# Nanobody design against the IS66 accessory protein TnpB

The target is TnpB, an accessory protein of an IS66 family insertion sequence element from a Clostridiaceae bacterium. The sequence used here may be a single domain of it.

Target sequence: MLNLNSEQKIFLAKGVTDLRKSITSLSILVAQEFELDPHDRNVYVFCNRRRNRIKILQYDHNGFILYLKALDQGKFIWPKENESDLLEVTNKELGWLLHGLSLVEKRSETGEKKYYSY

Starting nanobody (VHH): EVQLVESGGGLVQPGGSLRLSCAASGRTFDILPYGWFRQAPGQEREFVALILWGSGITDYSDSAKGRFTISRDNAKNTVYLQMNSLKPEDTGVYFCAALDPGSTVFNYWGQGTQVTVSS

The predicted pose of the binder on its target:
Amino acid sequence: MLNLNSEQKIFLAKGVTDLRKSITSLSILVAQEFELDPHDRNVYVFCNRRRNRIKILQYDHNGFILYLKALDQGKFIWPKENESDLLEVTNKELGWLLHGLSLVEKRSETGEKKYYSY
Amino acid sequence: EVQLVESGGGLVQPGGSLRLSCAASGRTFDILPYGWFRQAPGQEREFVALILWGSGITDYSDSAKGRFTISRDNAKNTVYLQMNSLKPEDTGVYFCAALDPGSTVFNYWGQGTQVTVSS
Repeated sequence: MLNLNSEQKIFLAKGVTDLRKSITSLSILVAQEFELDPHDRNVYVFCNRRRNRIKILQYDHNGFILYLKALDQGKFIWPKENESDLLEVTNKELGWLLHGLSLVEKRSETGEKKYYSY
Repeated sequence: EVQLVESGGGLVQPGGSLRLSCAASGRTFDILPYGWFRQAPGQEREFVALILWGSGITDYSDSAKGRFTISRDNAKNTVYLQMNSLKPEDTGVYFCAALDPGSTVFNYWGQGTQVTVSS
């Protein structure tokens, strides 16, 4: 179970990650590329090139949990690679990002356009 | 409550630039995305750009990519839209909007500022 509280940080891996990587490979990426402790119970989130899949890695009390979300439609909004490898986000921002951006042009009787879904 | 006030609109020639500002006031804590939308006469309101306030993550419509830049100034509670290489089809009323936590739609809107691109 993904466990988020006020003490845990959420890091997005900027840019593209090869999501064929296993728990072991992603934990090594956290240790070697980000120079962080993959056992620190923080949440690490990775996105593929097509931005239609993410993996969320977290160590809990006795092991790693890996979540995969694959979108049927749309794409995740994702930070581009720049000077730093990680971007810290809030729990609310992660929740919004997990919905993925769906720019559905509503042709409802009201004519209102919806740009997000939470 | 959040109040949004846009400014910086005007008349500009094709190829020109404008910088729109959106000053936010009131209960601005916890607001997640701010966005810019535009509406041309006889057209539906359309998405232009958004920014997540905390992280600074941005996204753009296809028509805005490469020409427009959304940004924020935390100290001033202000969101900006830098519009470069303006085209006549960019003409319209530009609205600032904000999404309240727990909402699935933008529920705070400004009054809009007119942008006119013509020779």

The site includes a helical stretch of the target carrying K92, E93, W96, L97 and H99. Around it lie loop residues I77, P79, V89 and L101, and strand residues L87, L103 and Y116. In the starting model, CDR1 of the binder meets target W96, CDR2 spans the surface from target I77 to E93, and CDR3 reaches target Y116 and Y118.

Every structure here is computed, and every effect on binding is judged from those models rather than measured. Residues are numbered sequentially along each chain, with no antibody numbering scheme. Mutations are always in the binder, and each design is built on and compared with the reference, the best design up to that point.

## CDR3 beside target K92

The P101E mutant is predicted to be affinity-neutral. In CDR3, binder P101 only grazes target K92, whereas the glutamate lies against the lysine and forms a salt bridge with it. The charges suit each other, but an exposed ion pair may repay little more than the cost of shedding water. The starting design remains the reference.

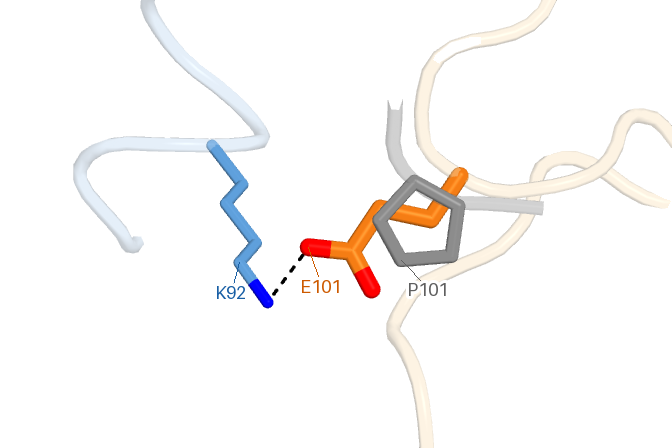
P101E beside target K92, with the old side chain in gray, the new one in orange and target residues in blue, as in all the close-ups. Here and below, any dashes link polar atoms that lie close in one sampled model; the discussion ignores those that don't recur across predictions.

## CDR1 and CDR2 along the helix and the I77 loop

P33W/L52N is a predicted loss for binding. In the reference, P33 of CDR1 rests on target W96, and L52 of CDR2 lies against target E93 and L97. The mutant cannot be placed on the target with confidence, so its contacts are unknown. Tryptophan may be too bulky beside W96, or asparagine too polar for the surface around L97, and the pair is dropped.

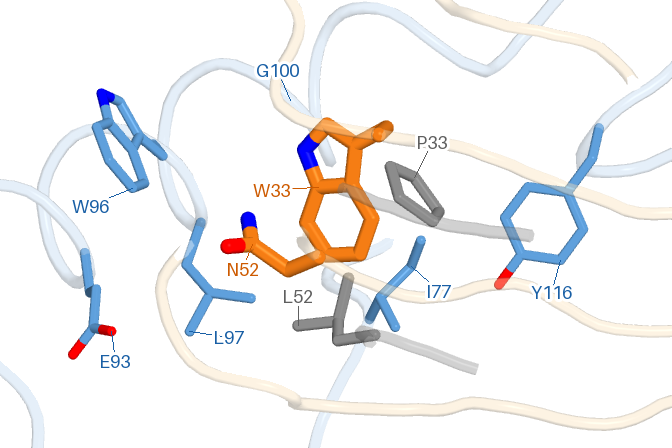
P33W/L52N with target I77, E93, W96 and L97 among the residues shown.

If the binder takes on L50S, its engagement with the target will likely be impaired. Binder L50, in CDR2, makes a hydrophobic contact with target I77, and with serine there the model finds no reliable binding mode. A small polar side chain probably leaves the isoleucine poorly covered, so leucine stays.

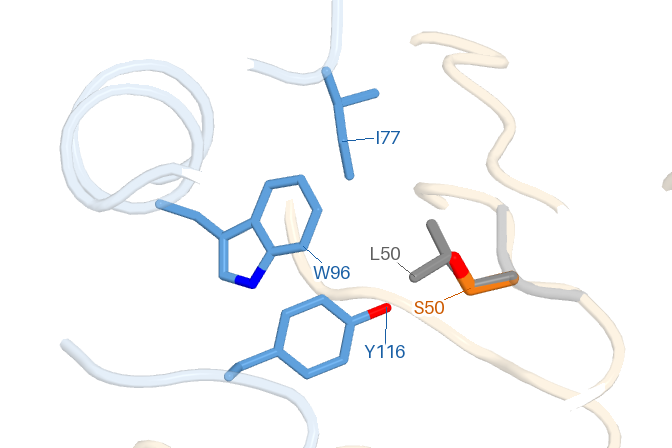
L50S overlaid on the reference pose, with target I77, W96 and Y116.

When L52K/I57P is introduced into the reference, predicted binding is weakened. Both positions are in CDR2, where L52 touches target E93 and L97, and I57 sits against target P79, L87 and L97. The mutant's placement is too uncertain to read. Lysine could in principle pair with E93, but it also brings charge to a greasy surface, while proline restricts the backbone and removes an amide hydrogen. Neither is kept.

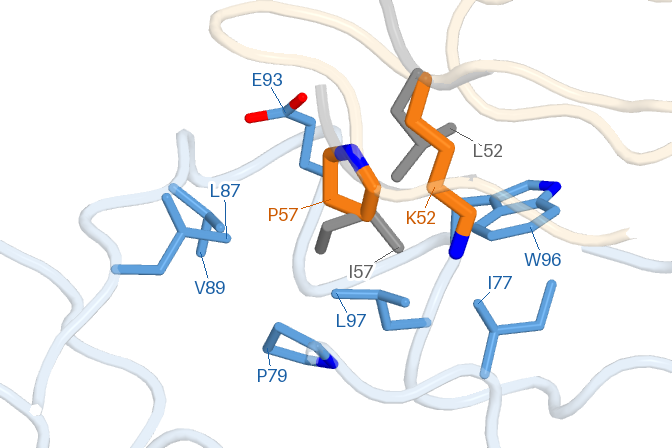
L52K/I57P overlaid on the reference pose, with target I77, P79, L87, E93 and L97 among the residues shown.

## CDR2 and CDR3 around the helix

Applied to this binder, G54A/P101E is predicted to be beneficial. Binder E101 again forms its salt bridge with target K92, and A54 in CDR2 keeps the backbone hydrogen bond that glycine made to target E93. Since P101E alone is about neutral, the alanine makes the difference, although it may need the glutamate alongside it. Its contacts do not explain the gain; one possibility is that it stiffens the loop in a useful shape. Both mutations enter the reference.

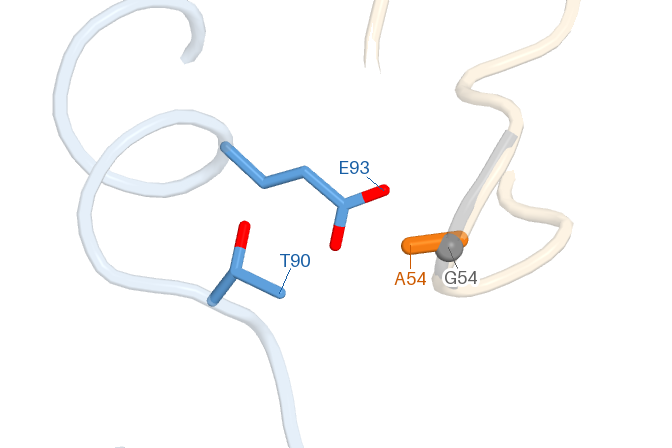
G54A beside target T90 and E93.

What I57L/T104Y does in the models is boost binding. Binder I57 contacts target P79 and L87 in the reference, and leucine, which branches farther from the backbone, also reaches target I77 and L97. In CDR3, T104 has no steady partner, whereas tyrosine lies against target W96 and H99, both good neighbors for an aromatic ring.

The binder settles into a different position, in which the backbones of its Y104 and F106 hydrogen-bond to the backbone of target S102 and its L52 leaves target L97. Either mutation could account for the gain, and both are carried forward.

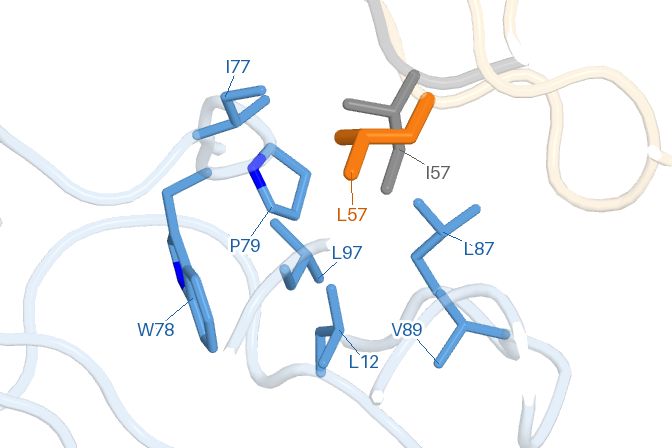
I57L among target I77, P79, L87, L97 and their neighbors.

## CDR2 on the hydrophobic patch, with CDR1 and CDR3 on the helix

The L50F/W53F mutant is predicted to be strongly affinity-reducing. Phenylalanine at binder position 50 keeps the contact with target I77 and extends to target L101 and L103, and framework F47 also meets that L103. Position 53 in CDR2 only skims target E93 with either ring. Meanwhile, both CDR3 backbone bonds to target S102 disappear. The larger residue at 50 may disturb the fit despite touching more of the target, though W53F could also contribute. The reference is unchanged.

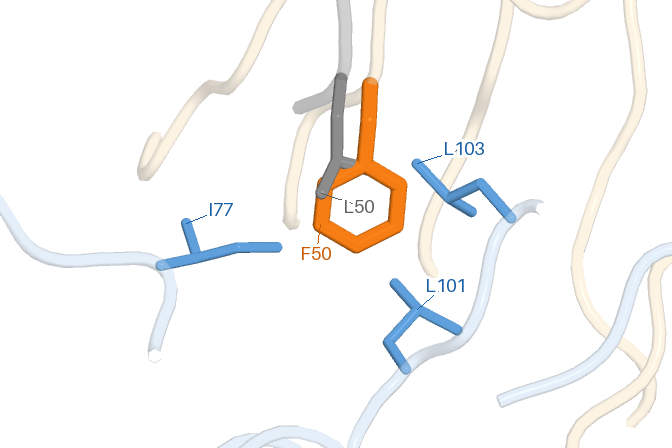
L50F beside target I77, L101 and L103.

L52K/Y104K is a large predicted loss for binding. It replaces binder L52, which lies against target E93, and binder Y104, which covers target W96 and H99. No trustworthy complex emerges. Lysine cannot reproduce the flat face of the tyrosine, and the added positive charges may be unwelcome on a helix that carries target K92. Both mutations are discarded.

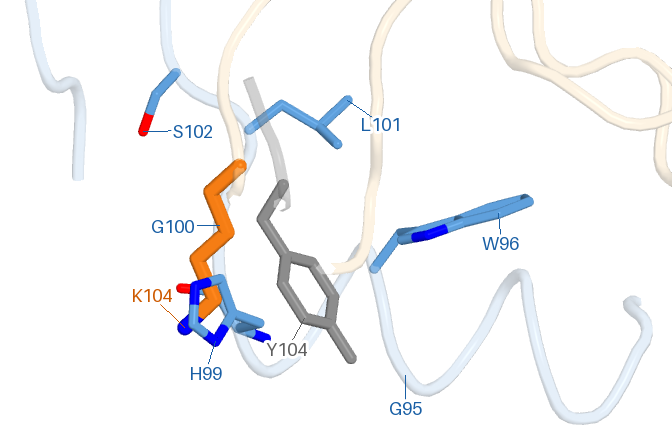
Y104K overlaid on the reference pose, with target W96, H99, L101 and S102 among the residues shown.

With L57I/E101P, which restores two starting residues, engagement with the target will likely be impaired. Binder I57 retains target P79 and L87 but gives up I77 and L97. Binder P101 loses the salt bridge to target K92 and only brushes target W96. Elsewhere, binder L52 returns to target L97 and binder S55 leaves target V89. Thinner coverage of the hydrophobic patch, the missing ion pair or both may be responsible, and the reference keeps L57 and E101.

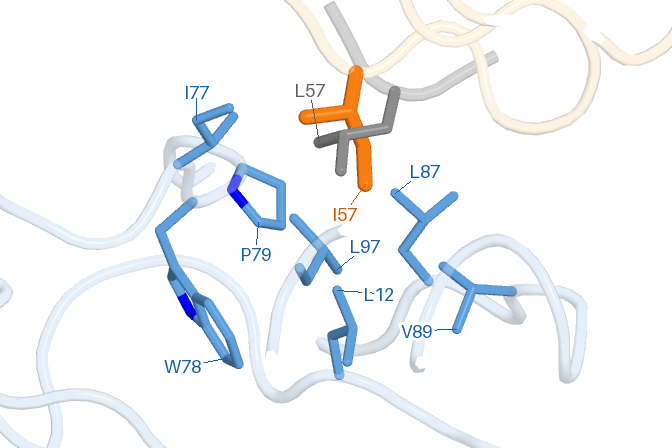
L57I among target I77, P79, L87, V89, L97 and their neighbors.

Introducing A54L/L57E into the reference greatly weakens predicted binding. Binder A54 hydrogen-bonds to target E93 through its backbone, and L57 nestles among target I77, P79, L87 and L97. The model cannot dock the mutant convincingly. Burying a carboxylate among those nonpolar side chains should be costly, and leucine may crowd the turn at 54. Neither mutation goes forward.

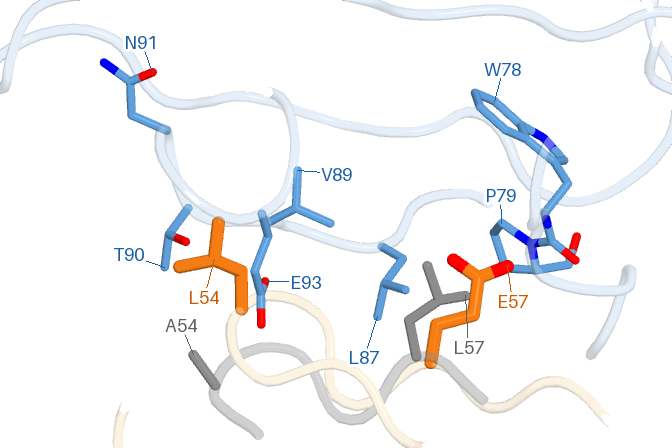
A54L/L57E overlaid on the reference pose, with target P79, L87, V89, T90 and E93 among the residues shown.

I31N/L57I is predicted to be detrimental to binding the target. In CDR1, I31 has only glancing contact with target K92 and W96, and asparagine retains just the touch on W96. Isoleucine at 57 again loses target I77 and L97, with binder L52 picking up the latter. Binder S55 comes off target V89, and binder L99 off target W96. Two designs containing L57I have now fared worse with the same lost contacts, which suggests that leucine fits better, though neither tests it alone. The reference stands.

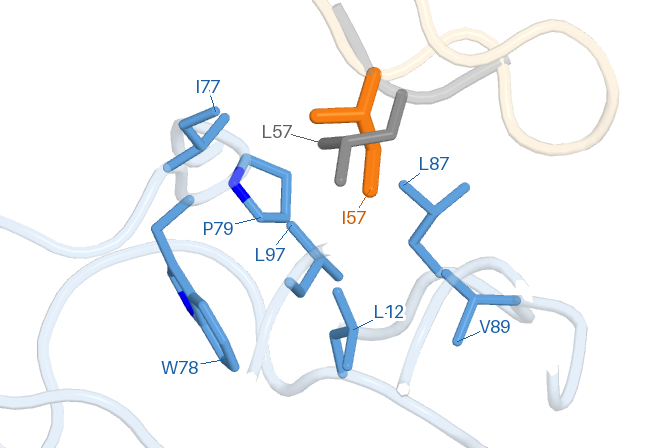
L57I with target I77, P79, L87 and L97 among the surrounding residues.

What L50Y/L99H does, by prediction, is sharply reduce binding. Tyrosine at binder position 50 contacts target I77 and L101. In CDR3, binder L99 sits firmly against target W96 and L101, but the more polar histidine hardly reaches either. Binder F47 gains target L103 and binder S103 gains a backbone hydrogen bond to target W96, while the bonds to target S102 are lost. The F47 and S102 changes also appear with L50F/W53F, hinting that a large ring at 50 alters the fit. Poorer packing at 99 may add to the cost, and both leucines stay.

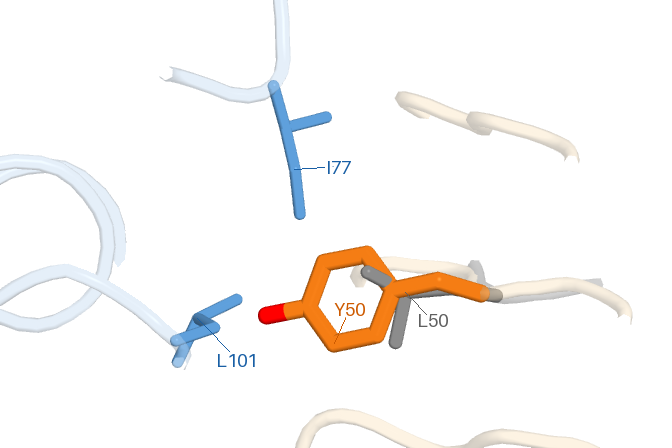
L50Y beside target I77 and L101.

The L57Y/D59G mutant is classed as strongly affinity-reducing in the predictions. Binder Y57 still lies against target P79, L87 and L97, and trades nonpolar contact with target I77 for a hydrogen bond to its backbone. Binder D59, also in CDR2, rests against that isoleucine, and glycine all but loses the contact.

The binder repositions, bringing its F47 to target I77, its L52 to target W96 and its D62 into a salt bridge with target R51, while the bonds to target S102 break. The new interactions apparently do not make up for the altered fit around I77, and the pair is set aside.

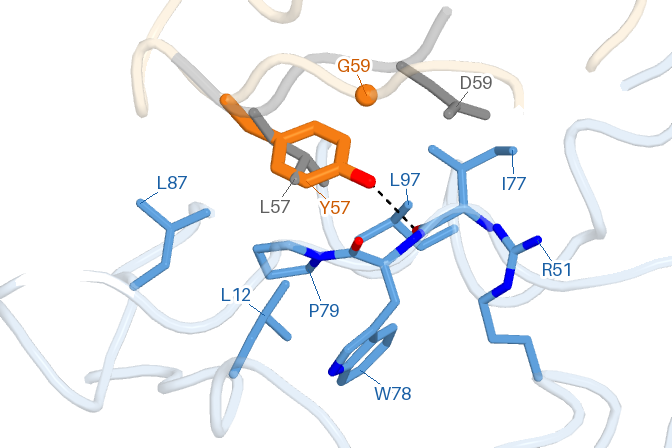
L57Y/D59G with target R51, I77, P79, L87 and L97 among the residues shown.

S55T/Y104F is a large loss for predicted binding. Binder S55, in CDR2, touches target L87 and V89 and hydrogen-bonds to target E93 through both backbone and side chain. Binder Y104 lies on target W96 and H99. Although both mutations are conservative, the mutant has no dependable pose. Threonine's extra methyl may not fit the snug serine site, or the tyrosine hydroxyl may matter in a way its contacts do not show. Neither is retained.

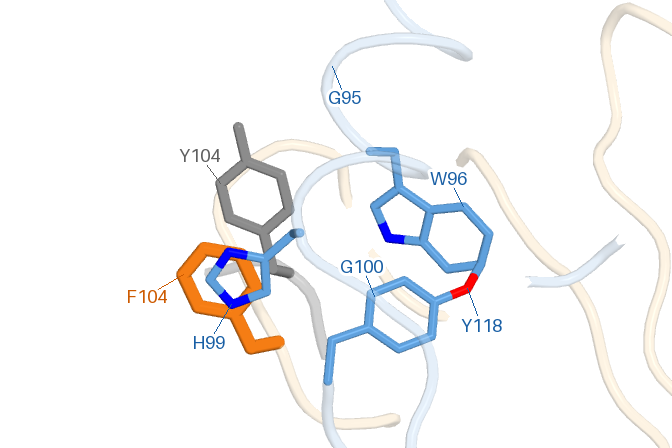
Y104F with target W96, H99 and Y118 among the residues shown.

## CDR1 at target W96, and the neighboring CDR2 contacts

If the binder takes on P33A/L57Q, its engagement will likely be severely impaired. Alanine offers target W96 less surface than binder P33 does, and glutamine puts a polar amide where binder L57 meets target I77, P79, L87 and L97. The predicted complex is too uncertain to yield contacts. Loss of nonpolar contact at either site is a plausible cause, and the reference is unchanged.

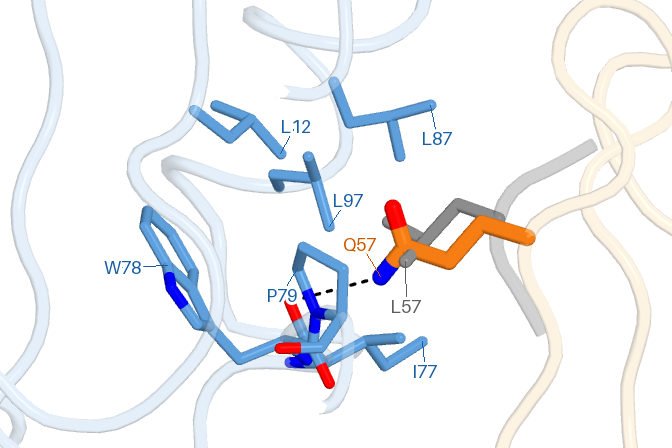
L57Q among target I77, P79, L87, L97 and their neighbors.

When P33L is introduced into the reference, modelled binding is improved. Leucine contacts target W96 as proline does, but the binder shifts so that its L32 gains target K92 and E93 and its L52 gains W96. The longer side chain, or the release of proline's backbone constraint, probably lets CDR1 settle more closely on the helix. Binder L99 leaves target L101 and both backbone bonds to target S102 are lost, so those bonds are not required for a better prediction. This design becomes the reference.

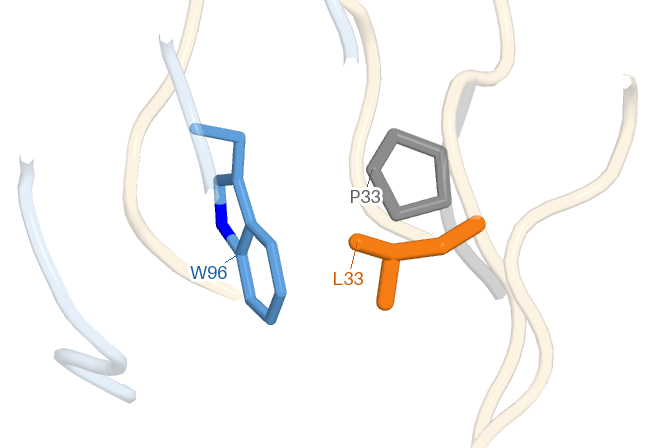
P33L beside target W96.

Applied to this binder, L50H/L57F is predicted to be detrimental. Histidine at binder position 50 abandons target I77 and L101 for target W96. Phenylalanine at 57 keeps the leucine's partners and adds target W78, and binder L52 regains target L97 as the complex rearranges. Losing the nonpolar contact at 50 may outweigh these additions, or the ring at 57 may be too large. Both leucines are retained.

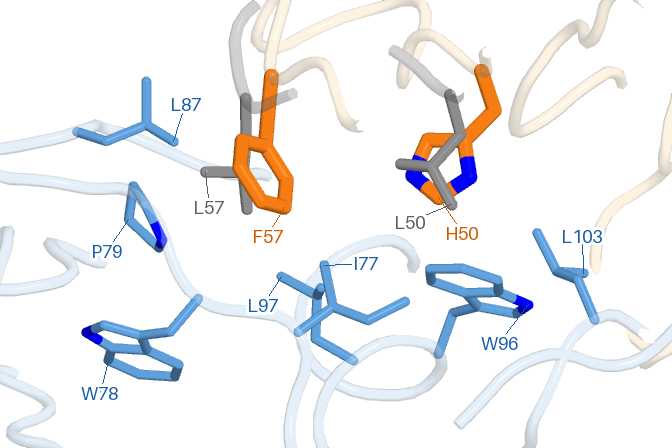
L50H/L57F with target I77, W78, P79, L87, W96 and L97 among the residues shown.

What L32N does is reduce predicted binding. In CDR1, binder L32 lies across target K92, E93 and W96, while asparagine keeps only W96. Leucine probably suits this spot because it can cover the hydrocarbon stems of the charged residues as well as the indole ring. Binder Y104 recovers its backbone bond to target S102, but that does not compensate, and L32 stays.

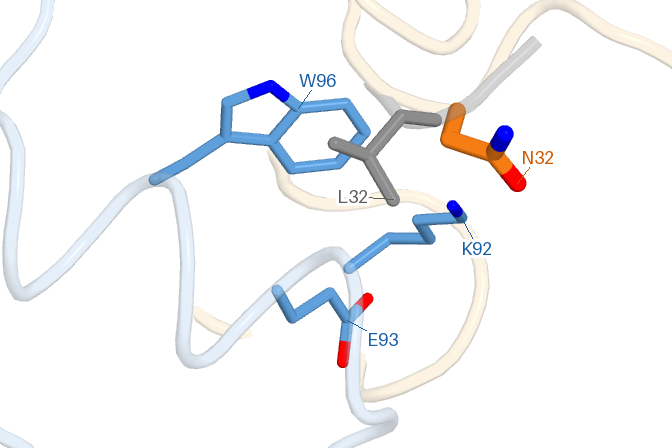
L32N beside target K92, E93 and W96.

## What the target wants from a binder

The best design overall carries P33L/G54A/I57L/P101E/T104Y. It is predicted to bind far better than the starting nanobody, and its modelled interface is moderately confident.

Final sequence: EVQLVESGGGLVQPGGSLRLSCAASGRTFDILLYGWFRQAPGQEREFVALILWASGLTDYSDSAKGRFTISRDNAKNTVYLQMNSLKPEDTGVYFCAALDEGSYVFNYWGQGTQVTVSS

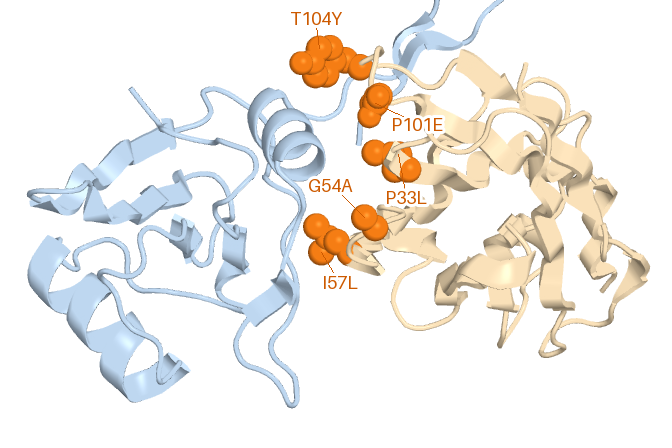
The whole final complex, with the target in pale blue, the binder in pale orange and the side chains that differ from the start as orange spheres.

The predictions favor nonpolar coverage of target W96, supplied by binder L32, L33, L52 and L99 and by Y104, which also meets target H99. Single mutations support leucine at 32 and 33. On the neighboring patch, they favor medium aliphatic side chains: binder L50 against target I77 and L101, and binder L57 among target I77, P79, L87 and L97. Binder D59 borders target I77, and framework F37 and R45 rest against target Y116.

At target E93, the favored arrangement is a turn of small residues, binder A54 and S55, that provides hydrogen bonds. Binder E101 complements target K92, although that salt bridge alone brings no clear predicted gain.

The predictions disfavor serine at binder position 50 and asparagine at 32. Designs with polar or charged residues at 52 or 57, rings at 50 or 57, histidine at 99, larger residues in the 54–55 turn, or lysine or phenylalanine at 104 also fare worse, though each of those mutations comes paired with another. Extra contacts are an unreliable guide on this target, and the models favor a close aliphatic fit over added bulk.